Q: The target is a nuclear transport factor 2 family protein from Zoogloea, and the binder is a 94-residue minibinder. The structures and the verdicts on binding below are all computed; none is an experimental measurement.
Target sequence: MSDTHNLVVERLAISDVIISYATALDTRDWGLLRSILTDRVAIDYTSFDPDLDLEMDAAEWVHRVRGLAGFDATQHLSTNHRHHIDGDTATCISYMHAGHFLKHEGEDYACFLYGYYTSELVRSAAGWKVCKVKLSITARHGDARVFGWAFSKIP
Starting binder, the first reference: EEKRKRKRTIVKLLSDGVRIDAYEDEDNKLKIKIEDDDHVVEVERDIDDDNARAEIFKPAFKAMEEFEDDDDDNDEFDEDIFFRLFFILPFLTL

Here is the predicted structure of the unmutated complex.
């Protein structure tokens, strides 16, 4: 198998992992989300505040993002994947376009986020796993109150 | 009352004139204080409750409507704090 063929296979495998992150969020498949993460994950949300840069157990991160289930629907599109592979480590930049939809007091509301993830991955016996998630939001459109309303609906 | 038995600070932020302070106290309570020049909201929950984040944020988000005026038809610039808090919430550790 040529080095070029191996690189194509590896890029596809990494993109499948990155797409699985988005799919897990939208289908509320927390088992899928857990499966594509290393046991410990670094979460970098410094785009929102410089103090939001933490490391935690993957199961804990999965628990923390359950707030998305408060929306009636979400749809994360993962596009424009750019890979850098160095042996058993990799980085992937992926664009994110996410719709968040909620009926509140009889009316339909939505808010859309635009941004990108910078993900770091490591190769494991079970395939590529994400060990770091950095989220950078570049734009927002719609009624951002849906974020507060949706999170309040999680039991 | 000044019973601030702070065991561990979780988040301390200033966003658009609103101060947010979330911490764990020595009685194993998750506490959040949200304030601006005219308003203060303090809420707490037992930290071992699996739903502590949701239970603490319902009153916090409701109180923030007071910070943004009683006019609920206002434009999207009033919405920035809801947006920011949503992305801060996952960092309230237990």
């Amino acid at each position: 198998m040529s080095d070029t063929h191996n690189l194509v296979v590896e890029r596809l495998a990494i993109s499948d992992v990155i797409i699985s992150y988005a799919t897990a969020l939208d289908t509320r498949d927390w088992g899928l989300l857990r499966s594509i993460l290393t046991d410990r994950v670094a979460i970098d949300y410094t785009s929102f505040d410089p103090d939001l840069d933490l490391e935690m157990d993957a199961a804990e991160w999965v628990h923390r993002v359950r707030g998305l289930a408060g929306f009636d629907a979400t749809q994360h599109l993962s596009t424009n994947h750019r890979h850098h592979i160095d042996g058993d480590t990799a980085t992937c930049i992926s664009y994110m376009h996410a719709g968040h939809f909620l009926k509140h007091e009889g009316e339909d509301y939505a808010c859309f986020l635009y941004g990108y993830y910078t993900s770091e991955l490591v190769r494991s016996a079970a395939g590529w796993k994400v060990c770091k998630v950095k989220l950078s939001i570049t734009a927002r459109h719609g009624d951002a109150r849906v974020f507060g309303w949706a999170f309040s609906k999680i039991p | 009352e000044e019973k601030r038995k702070r065991k561990r600070t979780i988040v301390k932020l200033l966003s658009d004139g609103v101060r947010i302070d979330a911490y764990e106290d020595e009685d194993n309570k998750l506490k959040i204080k949200i304030e601006d020049d005219d308003h203060v909201v303090e809420v707490e929950r037992d930290i071992d409750d699996d739903n502590a984040r949701a239970e603490i944020f319902k009153p916090a988000f409701k109180a923030m409507e007071e910070f943004e005026d009683d006019d609920d038809d206002n434009d999207e610039f009033d919405e920035d704090i809801f947006f920011r808090l949503f992305f801060i919430l996952p960092f309230l550790t237990l």
The first candidate carries four mutations: aspartate 72 to glutamine in a loop, and aspartate 80 to tryptophan, phenylalanine 83 to tryptophan and phenylalanine 86 to tyrosine in the second helix. Would this set be a step backward for this binder?

A: Yes, predicted binding worsens, and the reference stays as it is. Neither the reference nor the candidate has a pose that can be trusted, so no contacts explain the result. The four mutations came together, so none can be singled out.

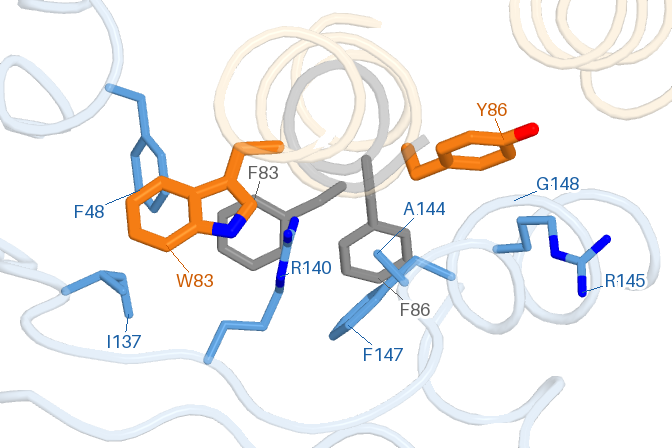
Phenylalanine 83 to tryptophan and phenylalanine 86 to tyrosine, old side chains gray and new ones orange, with target residues including Phe48, Arg140 and Phe147 in blue. The close-ups each come from a single predicted structure, whose polar contacts are dashed; the text goes by what most predictions agree on, which may be fewer bonds.

Q: Estimate whether phenylalanine 87 to methionine, in the second helix, improves, impairs or maintains binding.

A: It likely improves binding, by the predictions, and the candidate becomes the new reference. The old pose was too uncertain to show what Phe87 did. In the new one, Met87 rests against the target's Tyr45 and Phe48. A flexible, hydrophobic side chain plausibly suits these aromatic neighbours.

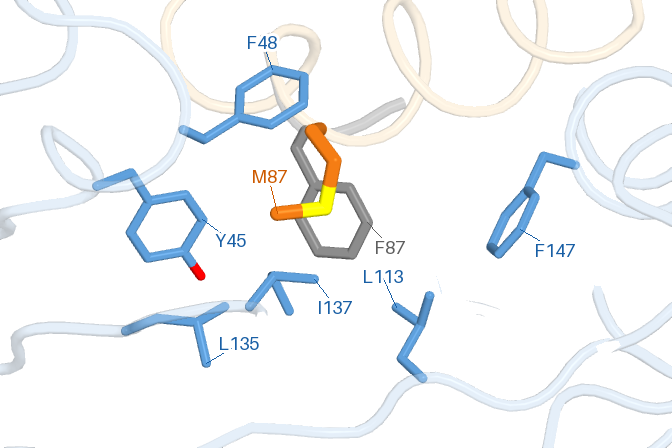
Phenylalanine 87 to methionine, with target residues including Tyr45, Phe48 and Phe147.

Q: Does binding survive glutamate 68 to alanine, in the first helix, intact?

A: Yes, the prediction is about the same, and the reference is kept. Glu68 only grazes the target's Arg145 and Trp149, and Ala68 makes no lasting contact. So slight a contact probably contributes little.

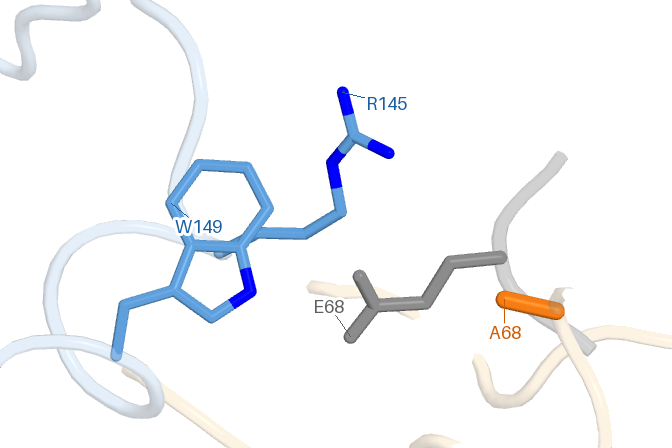
Glutamate 68 to alanine, with target residues Arg145 and Trp149.

Q: Would lysine 58 to glutamate, in the first helix, be a step backward?

A: Yes, predicted binding worsens by a large margin, so the reference keeps its lysine. Lys58 lies against the target's Ser152; with Glu58 there is no reliable pose. The mutation reverses the side chain's charge, which may be the trouble, but the known contact involves no charged target residue and cannot confirm that.

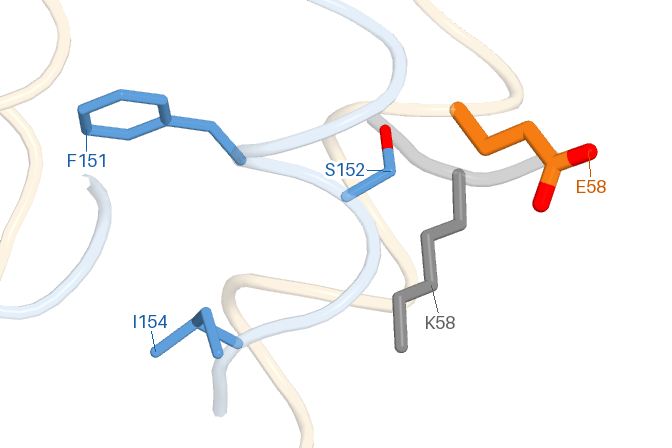
Lysine 58 to glutamate, with target residues Phe151, Ser152 and Ile154.

Q: Position 68 again: estimate whether glutamate 68 to tyrosine improves, impairs or maintains binding.

A: It likely impairs binding, and the reference stands. Tyr68 makes a fuller contact with the target's Arg145 than Glu68 did, but other contacts change too. The binder's Lys58 moves from Ser152 to Pro155 and hydrogen-bonds to the backbone of Ile154, while Glu65 gains a hydrogen bond to Trp149. Lost are Arg53's salt bridge with Glu60 and Ala54's contact with Phe151. The bulk of tyrosine may force this rearrangement, whereas alanine at the same position is tolerated.

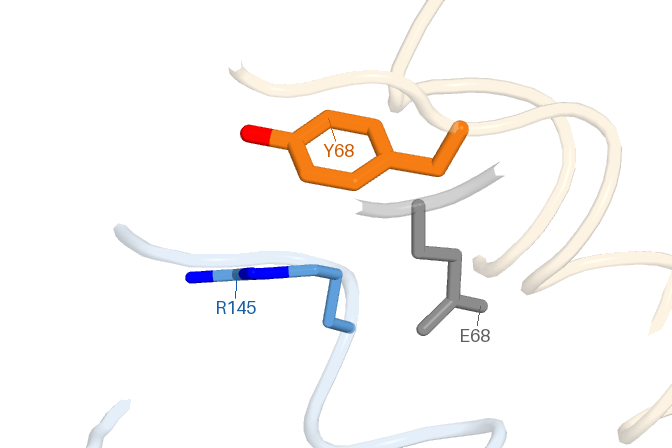
Glutamate 68 to tyrosine, the old binder laid onto the new pose, with target residue Arg145.

Q: Does binding survive phenylalanine 82 to leucine, in the second helix, intact?

A: No, it weakens in the predictions, and Phe82 stays in the reference. Phe82 covers the target's Arg145 and Gly148; Leu82 keeps only Arg145. Nearby, the binder's Glu79 exchanges a hydrogen bond to the backbone of Ala144 for a salt bridge with Arg145, and Lys58 gains a hydrogen bond to the backbone of Ile154. The smaller leucine probably fills this surface less well.

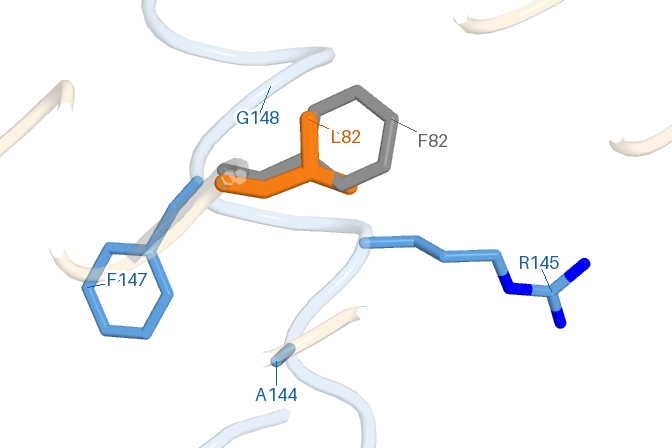
Phenylalanine 82 to leucine, with target residues Ala144, Arg145, Phe147 and Gly148.

Q: Glutamate 79, in the second helix, sits near the target's Asp143, a residue of like charge. Would glutamate 79 to lysine be a step backward?

A: Yes, the predictions put it behind the reference, which is unchanged. Despite that neighbour, Glu79 touches the target's Ala144 and hydrogen-bonds to its backbone. Lys79 has no dependable pose, so its contacts are unknown. Losing the hydrogen bond may outweigh any relief from the like charges.

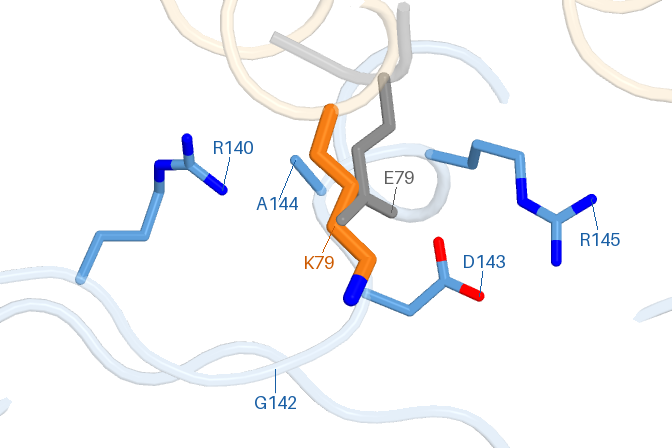
Glutamate 79 to lysine, with target residues including Arg140, Asp143 and Ala144.

Q: Estimate whether leucine 85 to isoleucine, in the second helix, improves, impairs or maintains binding.

A: It likely impairs binding, and severely; the reference keeps leucine. Leu85 has only a glancing contact with the target's Phe151, and the candidate has no trustworthy pose. The contacts do not account for so large a predicted loss.

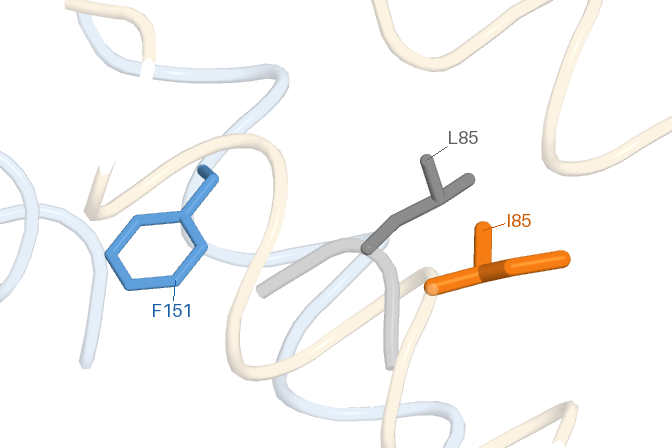
Leucine 85 to isoleucine, with target residue Phe151.

Q: Does binding survive proline 90 to leucine, in the second helix, intact?

A: Yes, and it improves in the predictions, making this candidate the new reference. Pro90 lies on the target's Trp61, and its backbone hydrogen-bonds to Arg64. Leu90 keeps that backbone bond but packs against Arg64 instead. The pose also shifts: Ala54 loses Phe151, Glu79 its hydrogen bond to the Ala144 backbone, and Phe82 its contact with Gly148. In return, the binder's Lys12 forms salt bridges with the target's Asp49 and Asp51. Those opposite-charge pairs may help explain the gain.

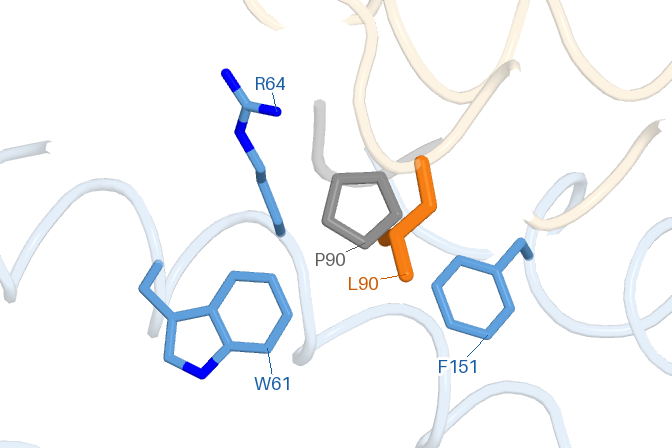
Proline 90 to leucine, with target residues Trp61, Arg64 and Phe151.

Q: The next candidate joins aspartate 49 to lysine and asparagine 51 to serine, both in a loop, with alanine 54 to serine in the first helix. Would the trio be a step backward?

A: Yes, it is predicted to bind worse, and none of the three is carried forward. Residue 49 of the binder has no lasting target contact before or after. Asn51 rests on the target's Pro155, but Ser51 does not. Position 54 moves from Ser152 to Pro155. Elsewhere, Leu90 gains Trp61, while Lys12 loses its packing on Asp51 and Glu65 its packing on Arg145. The result belongs to the trio, not to any one member.

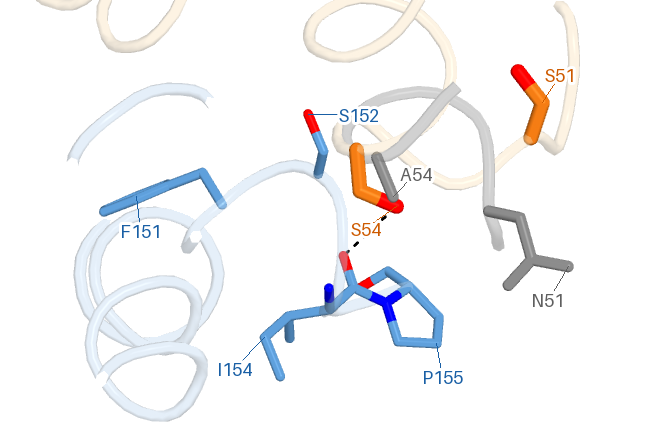
Alanine 54 to serine and asparagine 51 to serine, with target residues Phe151, Ser152, Ile154 and Pro155.

Q: Estimate whether aspartate 50 to leucine, in the same loop, improves, impairs or maintains binding.

A: It likely impairs binding, by a large margin, so the reference keeps Asp50. That aspartate only brushes the target's Pro155, and the leucine version has no convincing pose. So light a contact does not explain the size of the predicted loss.

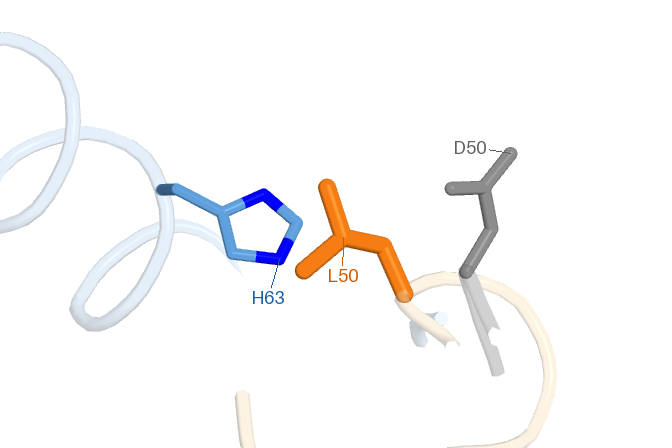
Aspartate 50 to leucine, the variant laid onto the earlier design's pose, with target residue His63.

Q: Does binding survive alanine 54 to serine on its own intact?

A: Yes, about intact by prediction, though the reference is not replaced. Ala54 packs against the target's Ser152; Ser54 has only light contacts with Phe151, Ile154 and Pro155. The binder's Glu65 also loses its packing on Trp149. Serine is nearly as small as alanine, which may be why little changes.

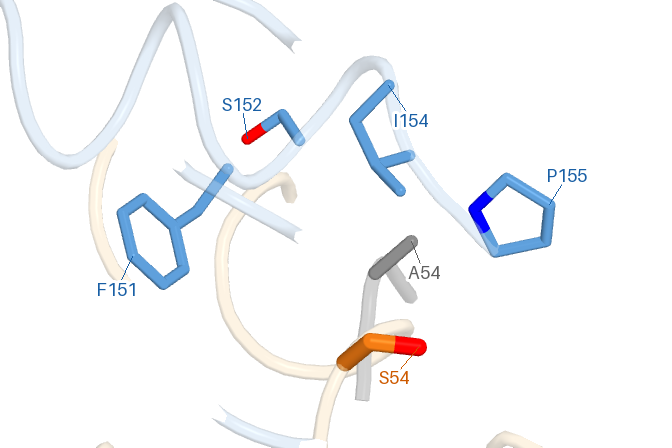
Alanine 54 to serine, with target residues Phe151, Ser152, Ile154 and Pro155.

Q: Would asparagine 51 to serine, also on its own, be a step backward?

A: No, more like standing still in the predictions, and the reference remains. The contact with the target's Pro155 thins out, and Glu65 loses its packing on Trp149, but the binder's Arg53 gains a hydrogen bond to His63. Perhaps these changes offset one another. Neither serine alone reproduces the trio's decline; lysine 49 has not been tested alone.

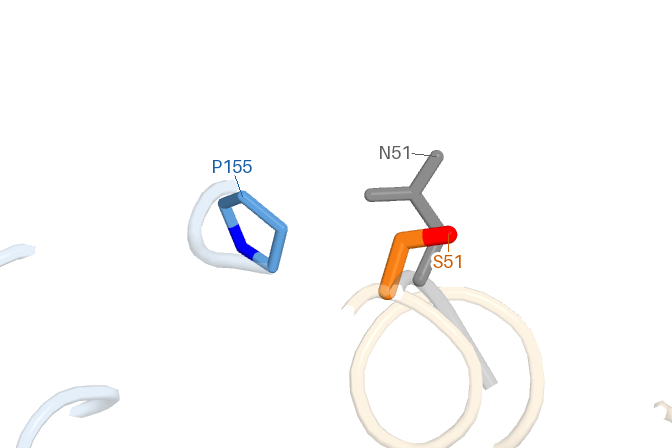
Asparagine 51 to serine, with target residue Pro155.

Q: Estimate whether leucine 92 to alanine, in the loop after the second helix, improves, impairs or maintains binding.

A: It likely impairs binding, and the reference keeps Leu92. Its backbone hydrogen-bonds to the target's Arg64, a bond missing with Ala92. Lys12 also loses its salt bridge with Asp51. New packing by Leu90 on Trp61 and Leu94 on Leu54 apparently does not compensate.

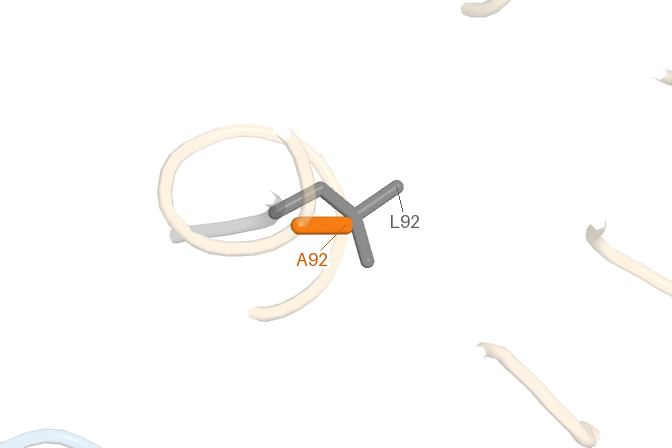
Leucine 92 to alanine, with no target residue close enough to be drawn.

Q: Does binding survive phenylalanine 61 to methionine, in the first helix, intact?

A: Yes, it is predicted to be about the same, and the reference keeps phenylalanine. Phe61 packs on the target's Arg145 and Gly148; Met61 holds both and adds Trp149. Against that, Ala54 loses Ser152, Glu65 loses Arg145 and Phe82 loses Ala144. Methionine is also large and hydrophobic, so it plausibly fills the same role.

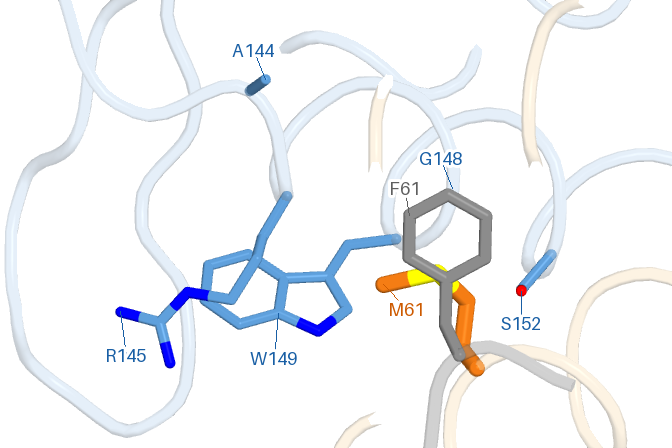
Phenylalanine 61 to methionine, with target residues including Arg145, Gly148 and Trp149.

Q: Now aspartate 49 to lysine and alanine 54 to serine return, joined by glutamate 79 to glutamine. Would this combination be a step backward?

A: No, a step forward in the predictions, and all three mutations enter the new reference. Lys49 still has no lasting contact, and Ser54 touches the target's Phe151 to Pro155 stretch only lightly. In the previous pose, Glu79 made a backbone hydrogen bond to Arg140. Gln79 instead packs on Asp143, and its side chain hydrogen-bonds to the backbone of Ala144. Elsewhere, Arg84 gains a salt bridge with Asp49 and Leu90 gains Trp61, while Arg53 loses its salt bridge with Glu60. Neutral glutamine may sit more easily beside Asp143, but the gain belongs to the combination.

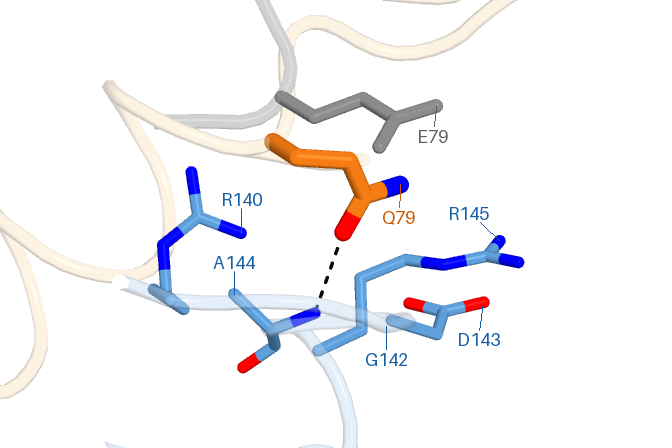
Glutamate 79 to glutamine, with target residues including Arg140, Asp143 and Ala144.

Q: The next candidate combines asparagine 51 to serine with three mutations in the second helix: phenylalanine 83 to methionine, arginine 84 to phenylalanine and isoleucine 88 to lysine. Estimate whether the set improves, impairs or maintains binding.

A: It likely improves binding, and all four mutations are carried forward. Ser51 loses the target's Pro155, which Ala52 picks up. Met83 keeps Phe48 and Phe147, gives up Leu113 and Arg140, and adds Ala144. Phe84 packs on Asp49, where Arg84 had a salt bridge. Ile88 barely reached Asp49 and Leu52, whereas Lys88 forms salt bridges with Asp49 and Asp51. That pairing of opposite charges is a plausible contributor, but no single mutation is isolated.

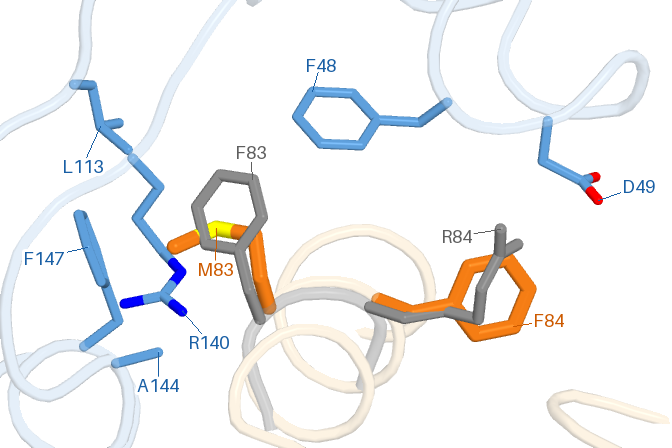
Phenylalanine 83 to methionine and arginine 84 to phenylalanine, with target residues including Phe48, Asp49 and Phe147.

Q: Which design is the overall best, and what does this target want from a binder?

A: The last candidate is the best, predicted to be far better than the starting binder, with a confident modelled interface.
Final binder sequence: EEKRKRKRTIVKLLSDGVRIDAYEDEDNKLKIKIEDDDHVVEVERDIDKDSARSEIFKPAFKAMEEFEDDDDDNDEFDQDIFMFLFMKLLFLTL

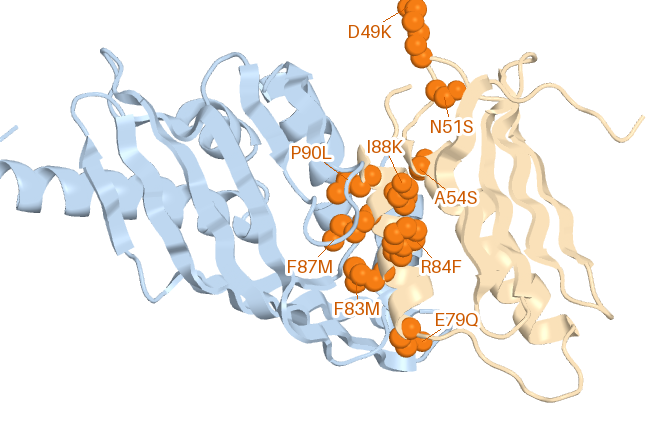
The whole final complex, target pale blue and binder pale orange, with side chains that differ from the start as orange spheres.

The predictions favor two helices with a hydrophobic core. In the second, Phe82, Met83, Phe86, Met87 and Phe91 cover a surface that includes the target's Tyr45, Phe48 and Phe147; in the first, Phe57 and Phe61 meet Phe151 and Gly148. Large hydrophobic side chains suit these positions. Methionine is favored at 87 and tolerated at 61, but leucine at 82 is too little.

Around that core, charge should match the target. Lys88 faces Asp49 and Asp51, and Asp80 pairs with Arg140, though neither position was tested alone. Near Asp143, position 79 seems to want a neutral side chain that can hydrogen-bond, such as glutamine; lysine fares worse. Leu90 is favored over proline, packing on Trp61 and Arg64 while its backbone bonds to Arg64.

The predictions also advise against glutamate at 58, tyrosine at 68, alanine at 92 and, for reasons the contacts leave open, leucine at 50 or isoleucine at 85. Positions 51 and 54 accept serine with little change, so they are poor places to look for large gains.